Designing a minibinder against OHCU decarboxylase

The starting design is a 63-residue minibinder that lays two helices against 2-oxo-4-hydroxy-4-carboxy-5-ureidoimidazoline (OHCU) decarboxylase from Granulicella sp. WH15. All structures and binding outcomes here are computed predictions, not measurements.

Target sequence: MRYPHNTVQTESNPSVLARWNSLPPAEAAESILPCCGSHAWAEALTTHRPIPDPVQLLHLSDQIWQSLPPEAWQQAFDSHPRLGERHAKAATATSLTWSSQEQSKAEPTEALRAANARYEARYGRIFLLCANGRTAPEILSALESRIHNDPETEWRESGEQQRQITQLRLKRWLGGT

Starting binder: MSREMIKFLARAIREFLAAGGSWPEFMEFWRRVRAELREIIARDPEAAIRELRRRIEEEKRRR

Here is the predicted structure of the unmutated complex.
Amino acid sequence: MRYPHNTVQTESNPSVLARWNSLPPAEAAESILPCCGSHAWAEALTTHRPIPDPVQLLHLSDQIWQSLPPEAWQQAFDSHPRLGERHAKAATATSLTWSSQEQSKAEPTEALRAANARYEARYGRIFLLCANGRTAPEILSALESRIHNDPETEWRESGEQQRQITQLRLKRWLGGT
Amino acid sequence: MSREMIKFLARAIREFLAAGGSWPEFMEFWRRVRAELREIIARDPEAAIRELRRRIEEEKRRR
């Protein structure tokens, strides 16, 4: 059995996906929860097991996410640390994409902290951005643009950012990239 | 309890990554510790934070 093109596994070393497919349902849902911090998402994805390959997992994740009610989205938003907190230098020989994709390498600045506070005051949630290599000025620029969105538009944008973060986290979990 | 667990998850992600961990390492860490930490959160949230930090330090040493 093969999983994603960039990774090969032997029969004696089951893939991350194969191990997850074999877990008891409650354990499976809780173990995948960090990829998208919504219990509804984790439980719905778990219900579709066995999921035969990573491509189908990624597609199901998107389909489930798009169908969830607002409170499930809000739960996922609440599961994130704030952008702009100092990202510790990697102590492991991890992939280049880890240190540039989830957390900005930029030092937190007072401007970014103040901007996060303004965003949270307006929308009642943290600012979400799939930061993928963005600098602190780029993150700040994106925030300053989006803080002018009407609430419904910004809600949909937050949902799209969460979708992208979930995809990235699932890909890294499955293949280490 | 669900809200408490979600807030705890956010803290765990932040602290594990700040300690230099990778996402696959965090997923494995979470798989090992989540059930026990959830029970501690229910009894004593401050103790759960202390235990989280102790477990993260152990994980750093395993690297």
């Amino acid at each position: 059995m093969r999983y994603p093109h960039n990774t090969v596994q032997t029969e004696s070393n089951p893939s991350v996906l194969a191990r997850w497919n074999s877990l008891p349902p409650a354990e499976a849902a809780e173990s995948i929860l960090p990829c998208c911090g919504s219990h509804a998402w984790a439980e719905a994805l778990t219900t579709h097991r066995p999921i035969p390959d990573p491509v189908q997992l990624l597609h199901l994740s998107d389909q489930i996410w798009q169908s969830l009610p607002p409170e499930a989205w809000q739960q996922a938003f609440d599961s994130h640390p704030r952008l702009g907190e100092r990202h510790a230098k990697a102590a492991t020989a991890t992939s280049l994409t880890w240190s540039s994709q989830e957390q900005s390498k930029a030092e937190p600045t007072e401007a970014l902290r103040a901007a996060n506070a303004r965003y949270e005051a307006r929308y009642g949630r943290i600012f979400l951005l799939c930061a993928n290599g963005r600098t602190a000025p780029e993150i700040l620029s994106a925030l300053e643009s989006r803080i002018h969105n009407d609430p419904e538009t910004e809600w949909r944008e937050s949902g799209e950012q969460q979708r992208q973060i979930t995809q990235l986290r699932l890909k890294r979990w499955l293949g280490g990239t | 309890m669900s809200r408490e667990m979600i807030k705890f998850l956010a803290r765990a992600i932040r602290e594990f990554l700040a300690a230099g961990g990778s996402w696959p390492e965090f997923m494995e860490f979470w798989r090992r510790v989540r059930a026990e930490l959830r029970e501690i959160i229910a009894r004593d949230p401050e103790a759960a934070i202390r235990e989280l930090r102790r477990r993260i330090e152990e994980e750093k040493r395993r690297r």

On the binder's first helix, Ile6 and Ala10 meet the target around Ser79, while Leu9 touches target Leu33 and Pro34. On the second, Trp23, Phe26, Met27 and Trp30 gather around that same proline, and Arg34 and Arg38 form salt bridges with target Glu30. Each step mutates the current lead, initially this design, and is compared with it.

What does Arg38Glu do? It is predicted to weaken binding greatly. Arg38 pairs with target Glu30, and the variant has no reliable placement, plausibly because two negative charges now face each other.

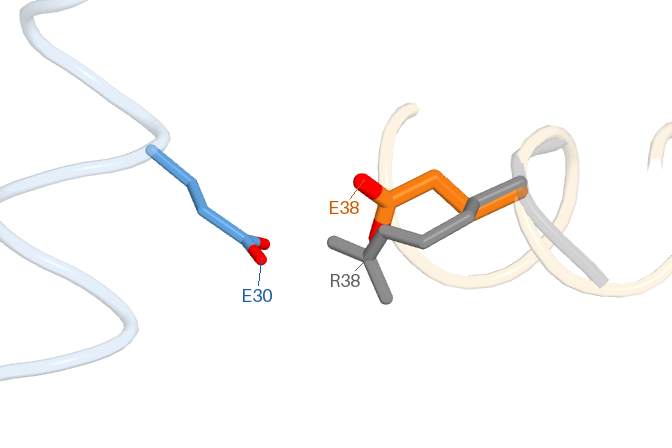
Arg38Glu overlaid on the earlier pose near target Glu30, with the old side chain gray, the new one orange and target residues blue. Only one of the repeated predictions is pictured each time, with dashes for its possible hydrogen bonds; a bond that most other predictions lack is treated as absent in the text.

How does Leu17Phe/Ala18Asp fare? It ranks far lower. On the first helix, Leu17 only grazes target Trp98 and Ala18 has no steady partner. No convincing complex emerges, and these sparse contacts do not reveal why.

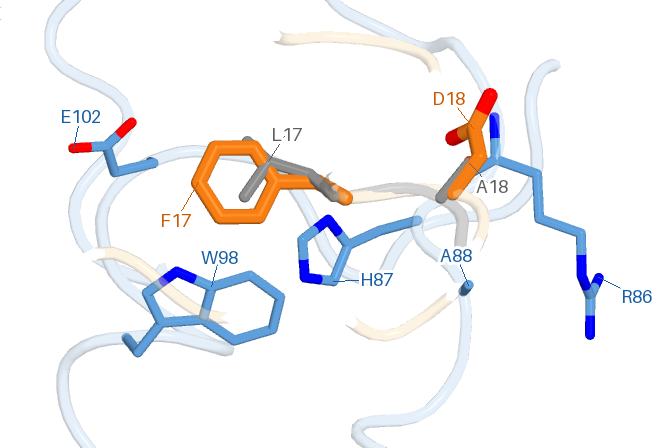
Leu17Phe/Ala18Asp on the earlier pose, near target His87 and Trp98.

What follows from Ala10Val? The variant is expected to be a much weaker binder. Ala10 rests against target Ser79, and with valine the binder finds no dependable position, suggesting little room for a branched side chain.

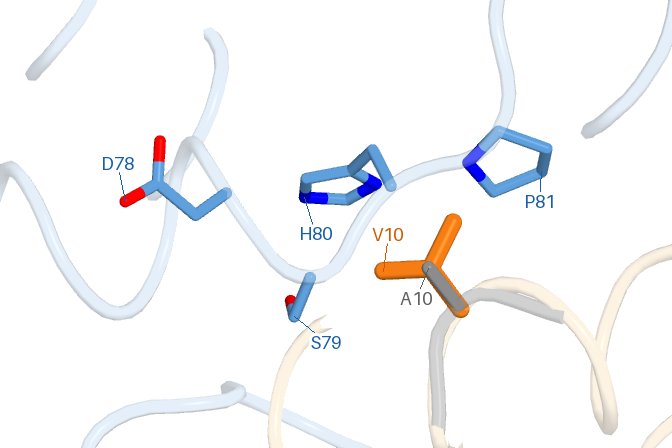
Ala10Val on the earlier pose, beside target Ser79 and His80.

How does Leu9Val compare? It is predicted to bind far more weakly. Valine still touches target Leu33 and Pro34, but the binder shifts and its Ile6 loses target Gln75, Asp78 and Ser79. New contacts from binder Met1 and Met5 apparently cannot compensate. Leucine's longer reach may keep the first helix aligned.

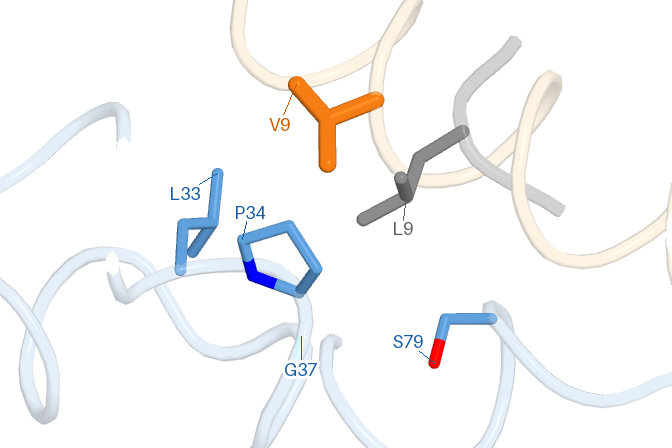
Leu9Val beside target Leu33 and Pro34.

What happens with Leu17Val/Ser22Leu? The pair is predicted to be very damaging. Leu17 has only its glancing contact with target Trp98, and Ser22, in a binder loop, has no stable one, yet the variant's placement becomes uncertain.

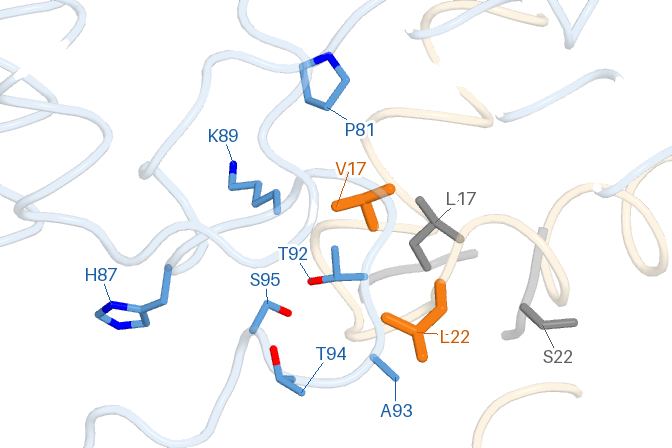
Leu17Val/Ser22Leu with target Pro81, His87 and Lys89.

And Leu17Val alone? It also ranks far lower, again without a settled pose, so this mutation suffices for the loss. The faint contact with target Trp98 explains little; valine's lower preference for helices may contribute.

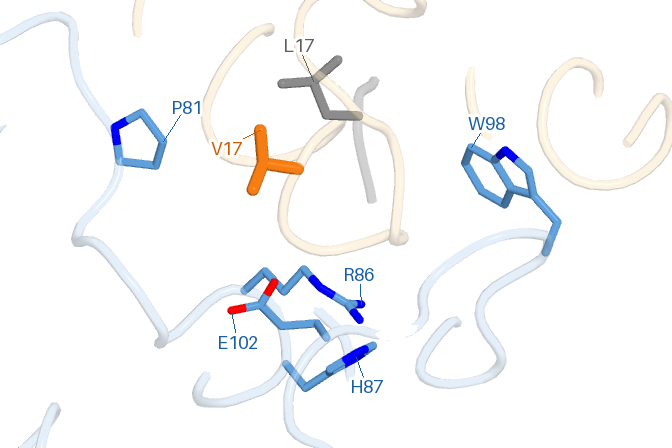
Leu17Val with target His87 and Trp98.

What is the effect of Met27Tyr/Arg38Tyr? Predicted binding is much weaker. The step replaces a flexible side chain nestled against target Pro34, Cys35 and Trp173, and removes a charged partner of target Glu30. Either change could explain why no clear binding mode remains.

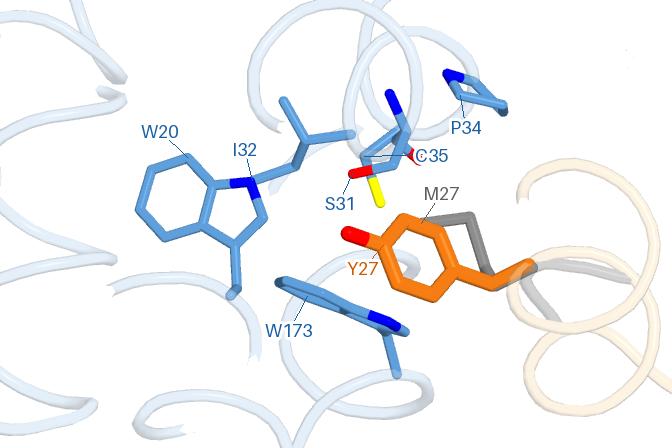
Met27Tyr on the earlier pose, among target Pro34, Cys35 and Trp173.

Where does Leu9Ile/Ala10Arg rank? It ranks lower. Both positions keep their partners, with Ile9 adding target Glu30 and Arg10 adding target Gln75. However, the binder moves, and its Ile6 again leaves target Gln75, Asp78 and Ser79, which may outweigh the gains.

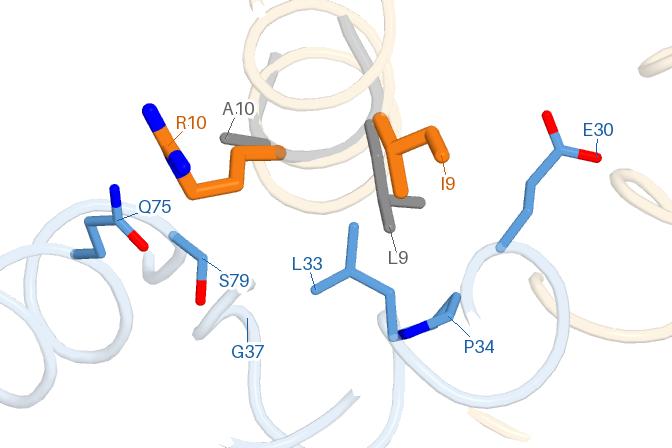
Leu9Ile/Ala10Arg near target Leu33, Gln75 and Ser79, with the old binder overlaid on the new pose.

What comes of Arg31Asp? It is predicted to strengthen binding and is carried into the current lead. On the second helix, Arg31 merely leans on target Ser31, whereas the short aspartate hydrogen-bonds to it. Binder Arg34 now touches that serine too, and binder Arg14 reaches target His87. A compact hydrogen-bond acceptor seems well matched to the serine.

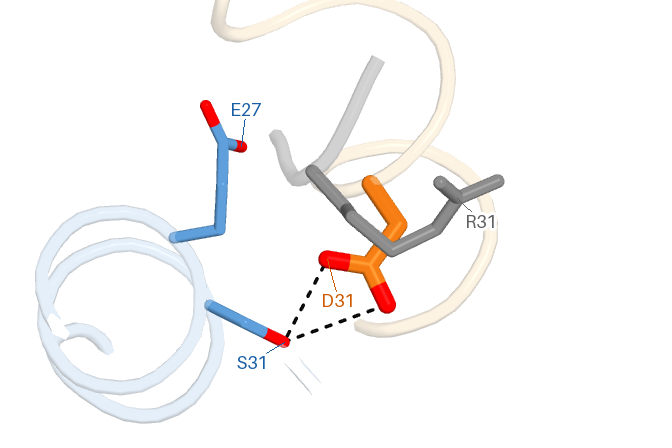
Arg31Asp beside target Glu27 and Ser31.

How does the current lead respond to Ile6Leu/Ala10Tyr? Much weaker binding is predicted. Ile6 spans target Leu33, Gly37, His39, Gln75, Asp78 and Ser79, but leucine retains only Leu33 and Gln75. Tyr10 gains hydrogen bonds to target Ser79 and the Gly37 backbone, yet the binder shifts. The new bonds apparently do not repay the lost fit, though neither mutation is tested alone.

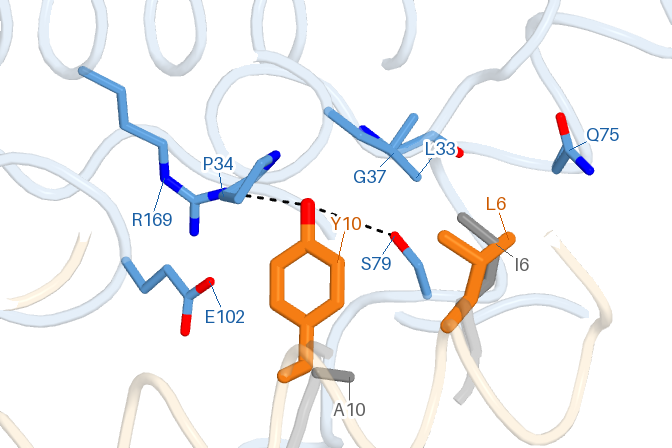
Ile6Leu/Ala10Tyr with target Leu33, Gly37, Gln75 and Ser79.

What about Ala10Ser/Arg38His? This step ranks far lower. Ala10 sits against target Ser79 and His80, and Arg38 pairs with target Glu30; the variant cannot be placed reliably. Serine adds polarity and histidine is mostly uncharged, so both sites may suffer.

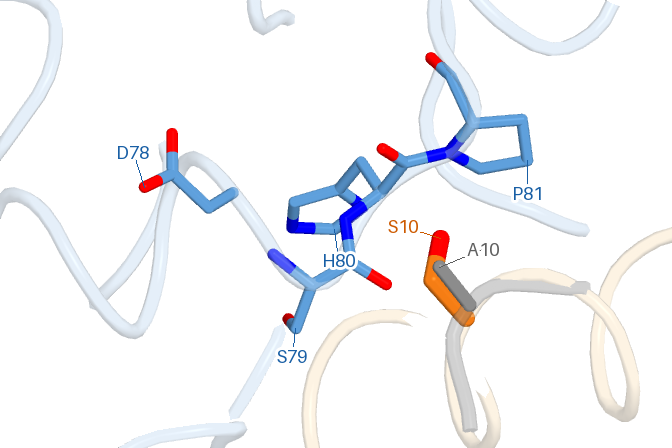
Ala10Ser on the earlier pose, beside target Ser79 and His80.

How does Met27Ala affect the design? It is predicted to be severely damaging. Methionine fills the space by target Pro34, Cys35 and Trp173, and alanine yields no well-defined complex, probably because it leaves that hydrophobic patch uncovered.

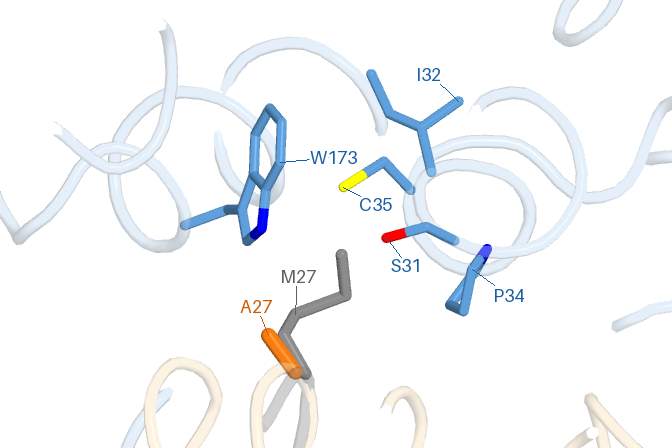
Met27Ala on the earlier pose, near target Pro34, Cys35 and Trp173.

What does Leu9Lys change? The result is expected to be a far weaker binder. Leucine's contact with target Leu33 and Pro34 gives way to an uncertain pose. Burying a charge against these nonpolar residues is likely costly.

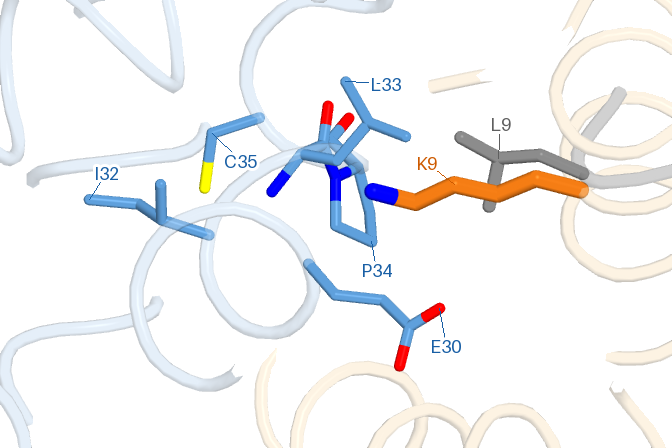
Leu9Lys on the earlier pose, beside target Leu33 and Pro34.

How does Phe26Trp/Met27Phe turn out? It is predicted to weaken binding sharply. Both original residues touch target Pro34, and their bulkier replacements leave no trustworthy arrangement. Shape seems to matter here as well as hydrophobicity, although the effects of the two mutations cannot be separated.

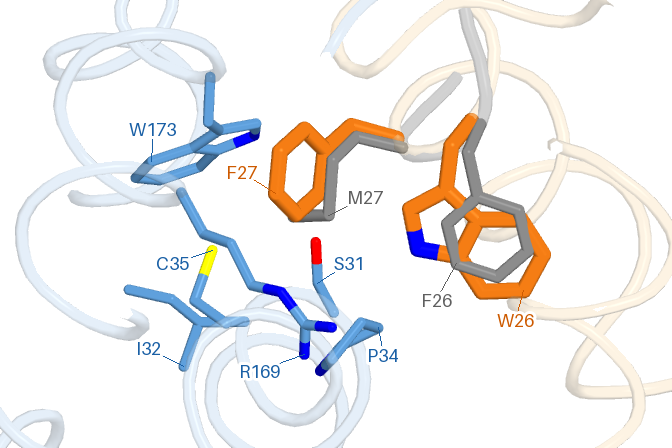
Phe26Trp/Met27Phe on the earlier pose, around target Pro34, Cys35 and Trp173.

What results from Met1Arg/Arg14Glu? The variant is predicted to bind more tightly and becomes the current lead, retaining Asp31. At the binder's tip, Met1 touches target Glu30 and His39, with a backbone hydrogen bond to the latter, while Arg1 has no steady contact. On the first helix, Glu14 keeps target Pro81 and His87 but drops Ala88. These contacts do not explain the gain, and neither mutation can be credited alone.

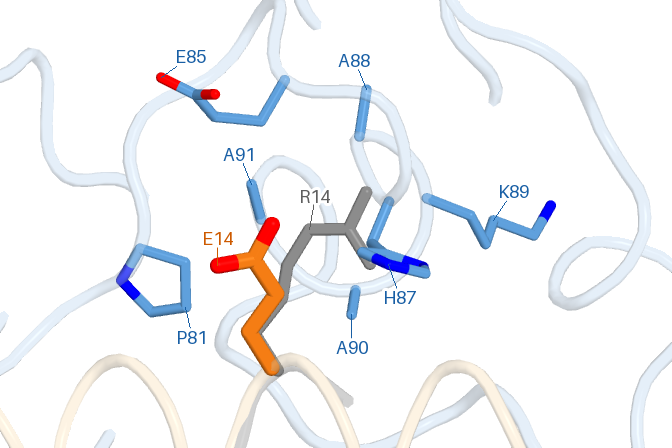
Arg14Glu near target Pro81, His87 and Lys89.

What does Ala10Ser do by itself? It ranks far lower. The binder shifts, and Ser10 loses alanine's contacts with target Ser79 and His80 without finding steady replacements. Even one added hydroxyl appears to upset this close fit.

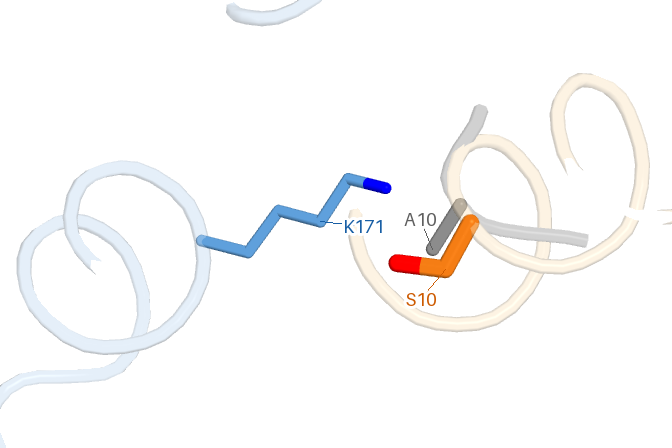
Ala10Ser with target Lys171, the old binder overlaid on the new pose.

Where does Arg1Gln/Trp30Tyr stand? It is predicted to be tolerated, ranking about level, and the current lead stays. Position 1 has no stable contact either way. Tyr30 lacks tryptophan's hydrogen bond to the target Glu30 backbone and its contact with target Ser31, but still covers Pro34, which may be the ring's main job.

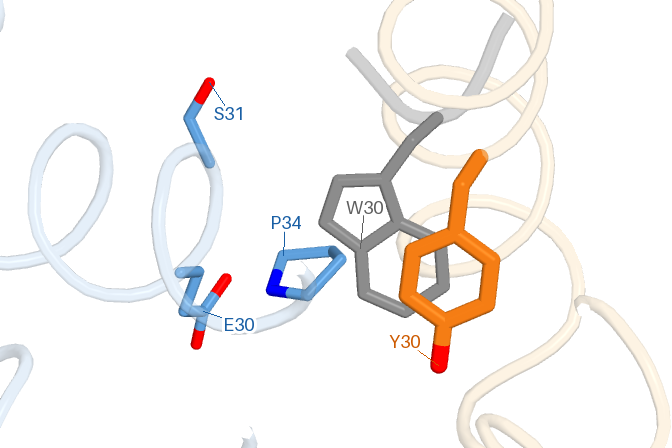
Trp30Tyr beside target Glu30, Ser31 and Pro34.

What does Ala10Leu/Met27Ser do? The variant is predicted to bind much more weakly, with no dependable placement. Leucine may crowd target Ser79 and His80 where alanine fits, while serine probably cannot replace methionine against target Pro34, Cys35 and Trp173.

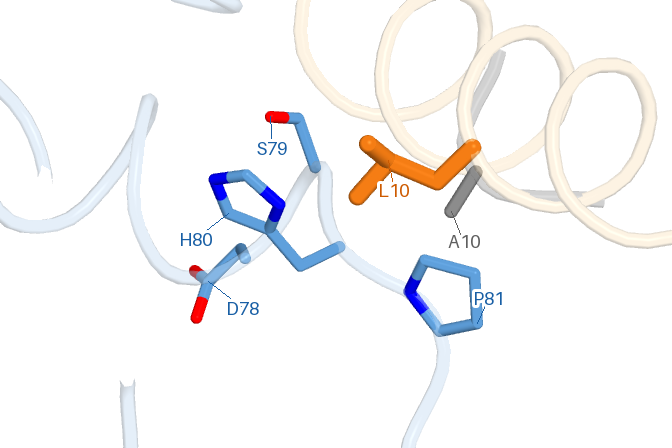
Ala10Leu on the earlier pose, beside target Ser79 and His80.

How does Arg38Lys fare? Predicted binding is essentially unchanged, and the mutation is not kept. Lysine preserves the salt bridge with target Glu30, although binder Arg34 loses one with target Glu27. Together with Arg38Glu, this suggests that positive charge matters more than the exact side chain.

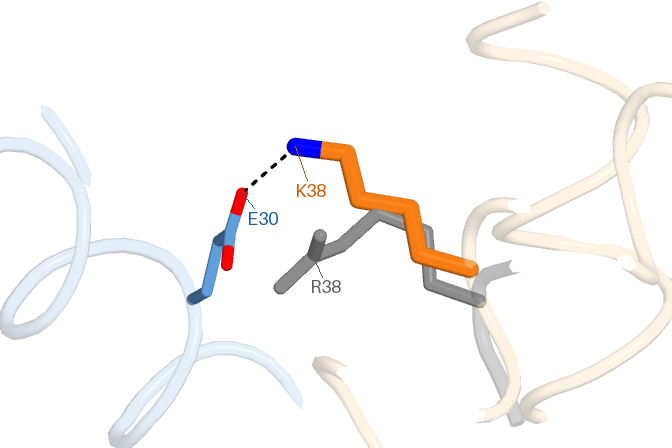
Arg38Lys beside target Glu30.

The best design overall carries Met1Arg/Arg14Glu/Arg31Asp. It ranks far higher than the start, and its interface is predicted with confidence.

Final binder: RSREMIKFLARAIEEFLAAGGSWPEFMEFWDRVRAELREIIARDPEAAIRELRRRIEEEKRRR

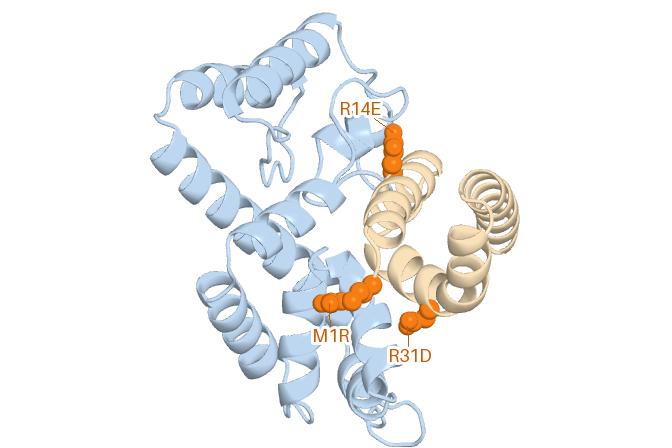
The final complex, with the target pale blue, the binder pale orange and the Met1Arg/Arg14Glu/Arg31Asp side chains as orange spheres.

Against this target, the predictions favor a hydrophobic cluster around target Pro34, built from binder Leu9, Trp23, Phe26, Met27 and an aromatic ring at position 30. Near target Ser79, they favor the broad contact of binder Ile6 and a small alanine at position 10. Binder Asp31 suits target Ser31, while binder Arg34 and a positive side chain at position 38 complement target Glu30. The gain from binder Arg1 and Glu14 can be credited only to the pair. On the binder, the predictions argue against shortening or charging position 9, adding bulk or polarity at 10, placing valine at 17, trimming Met27, enlarging 26 and 27 together, and reversing the charge at 38.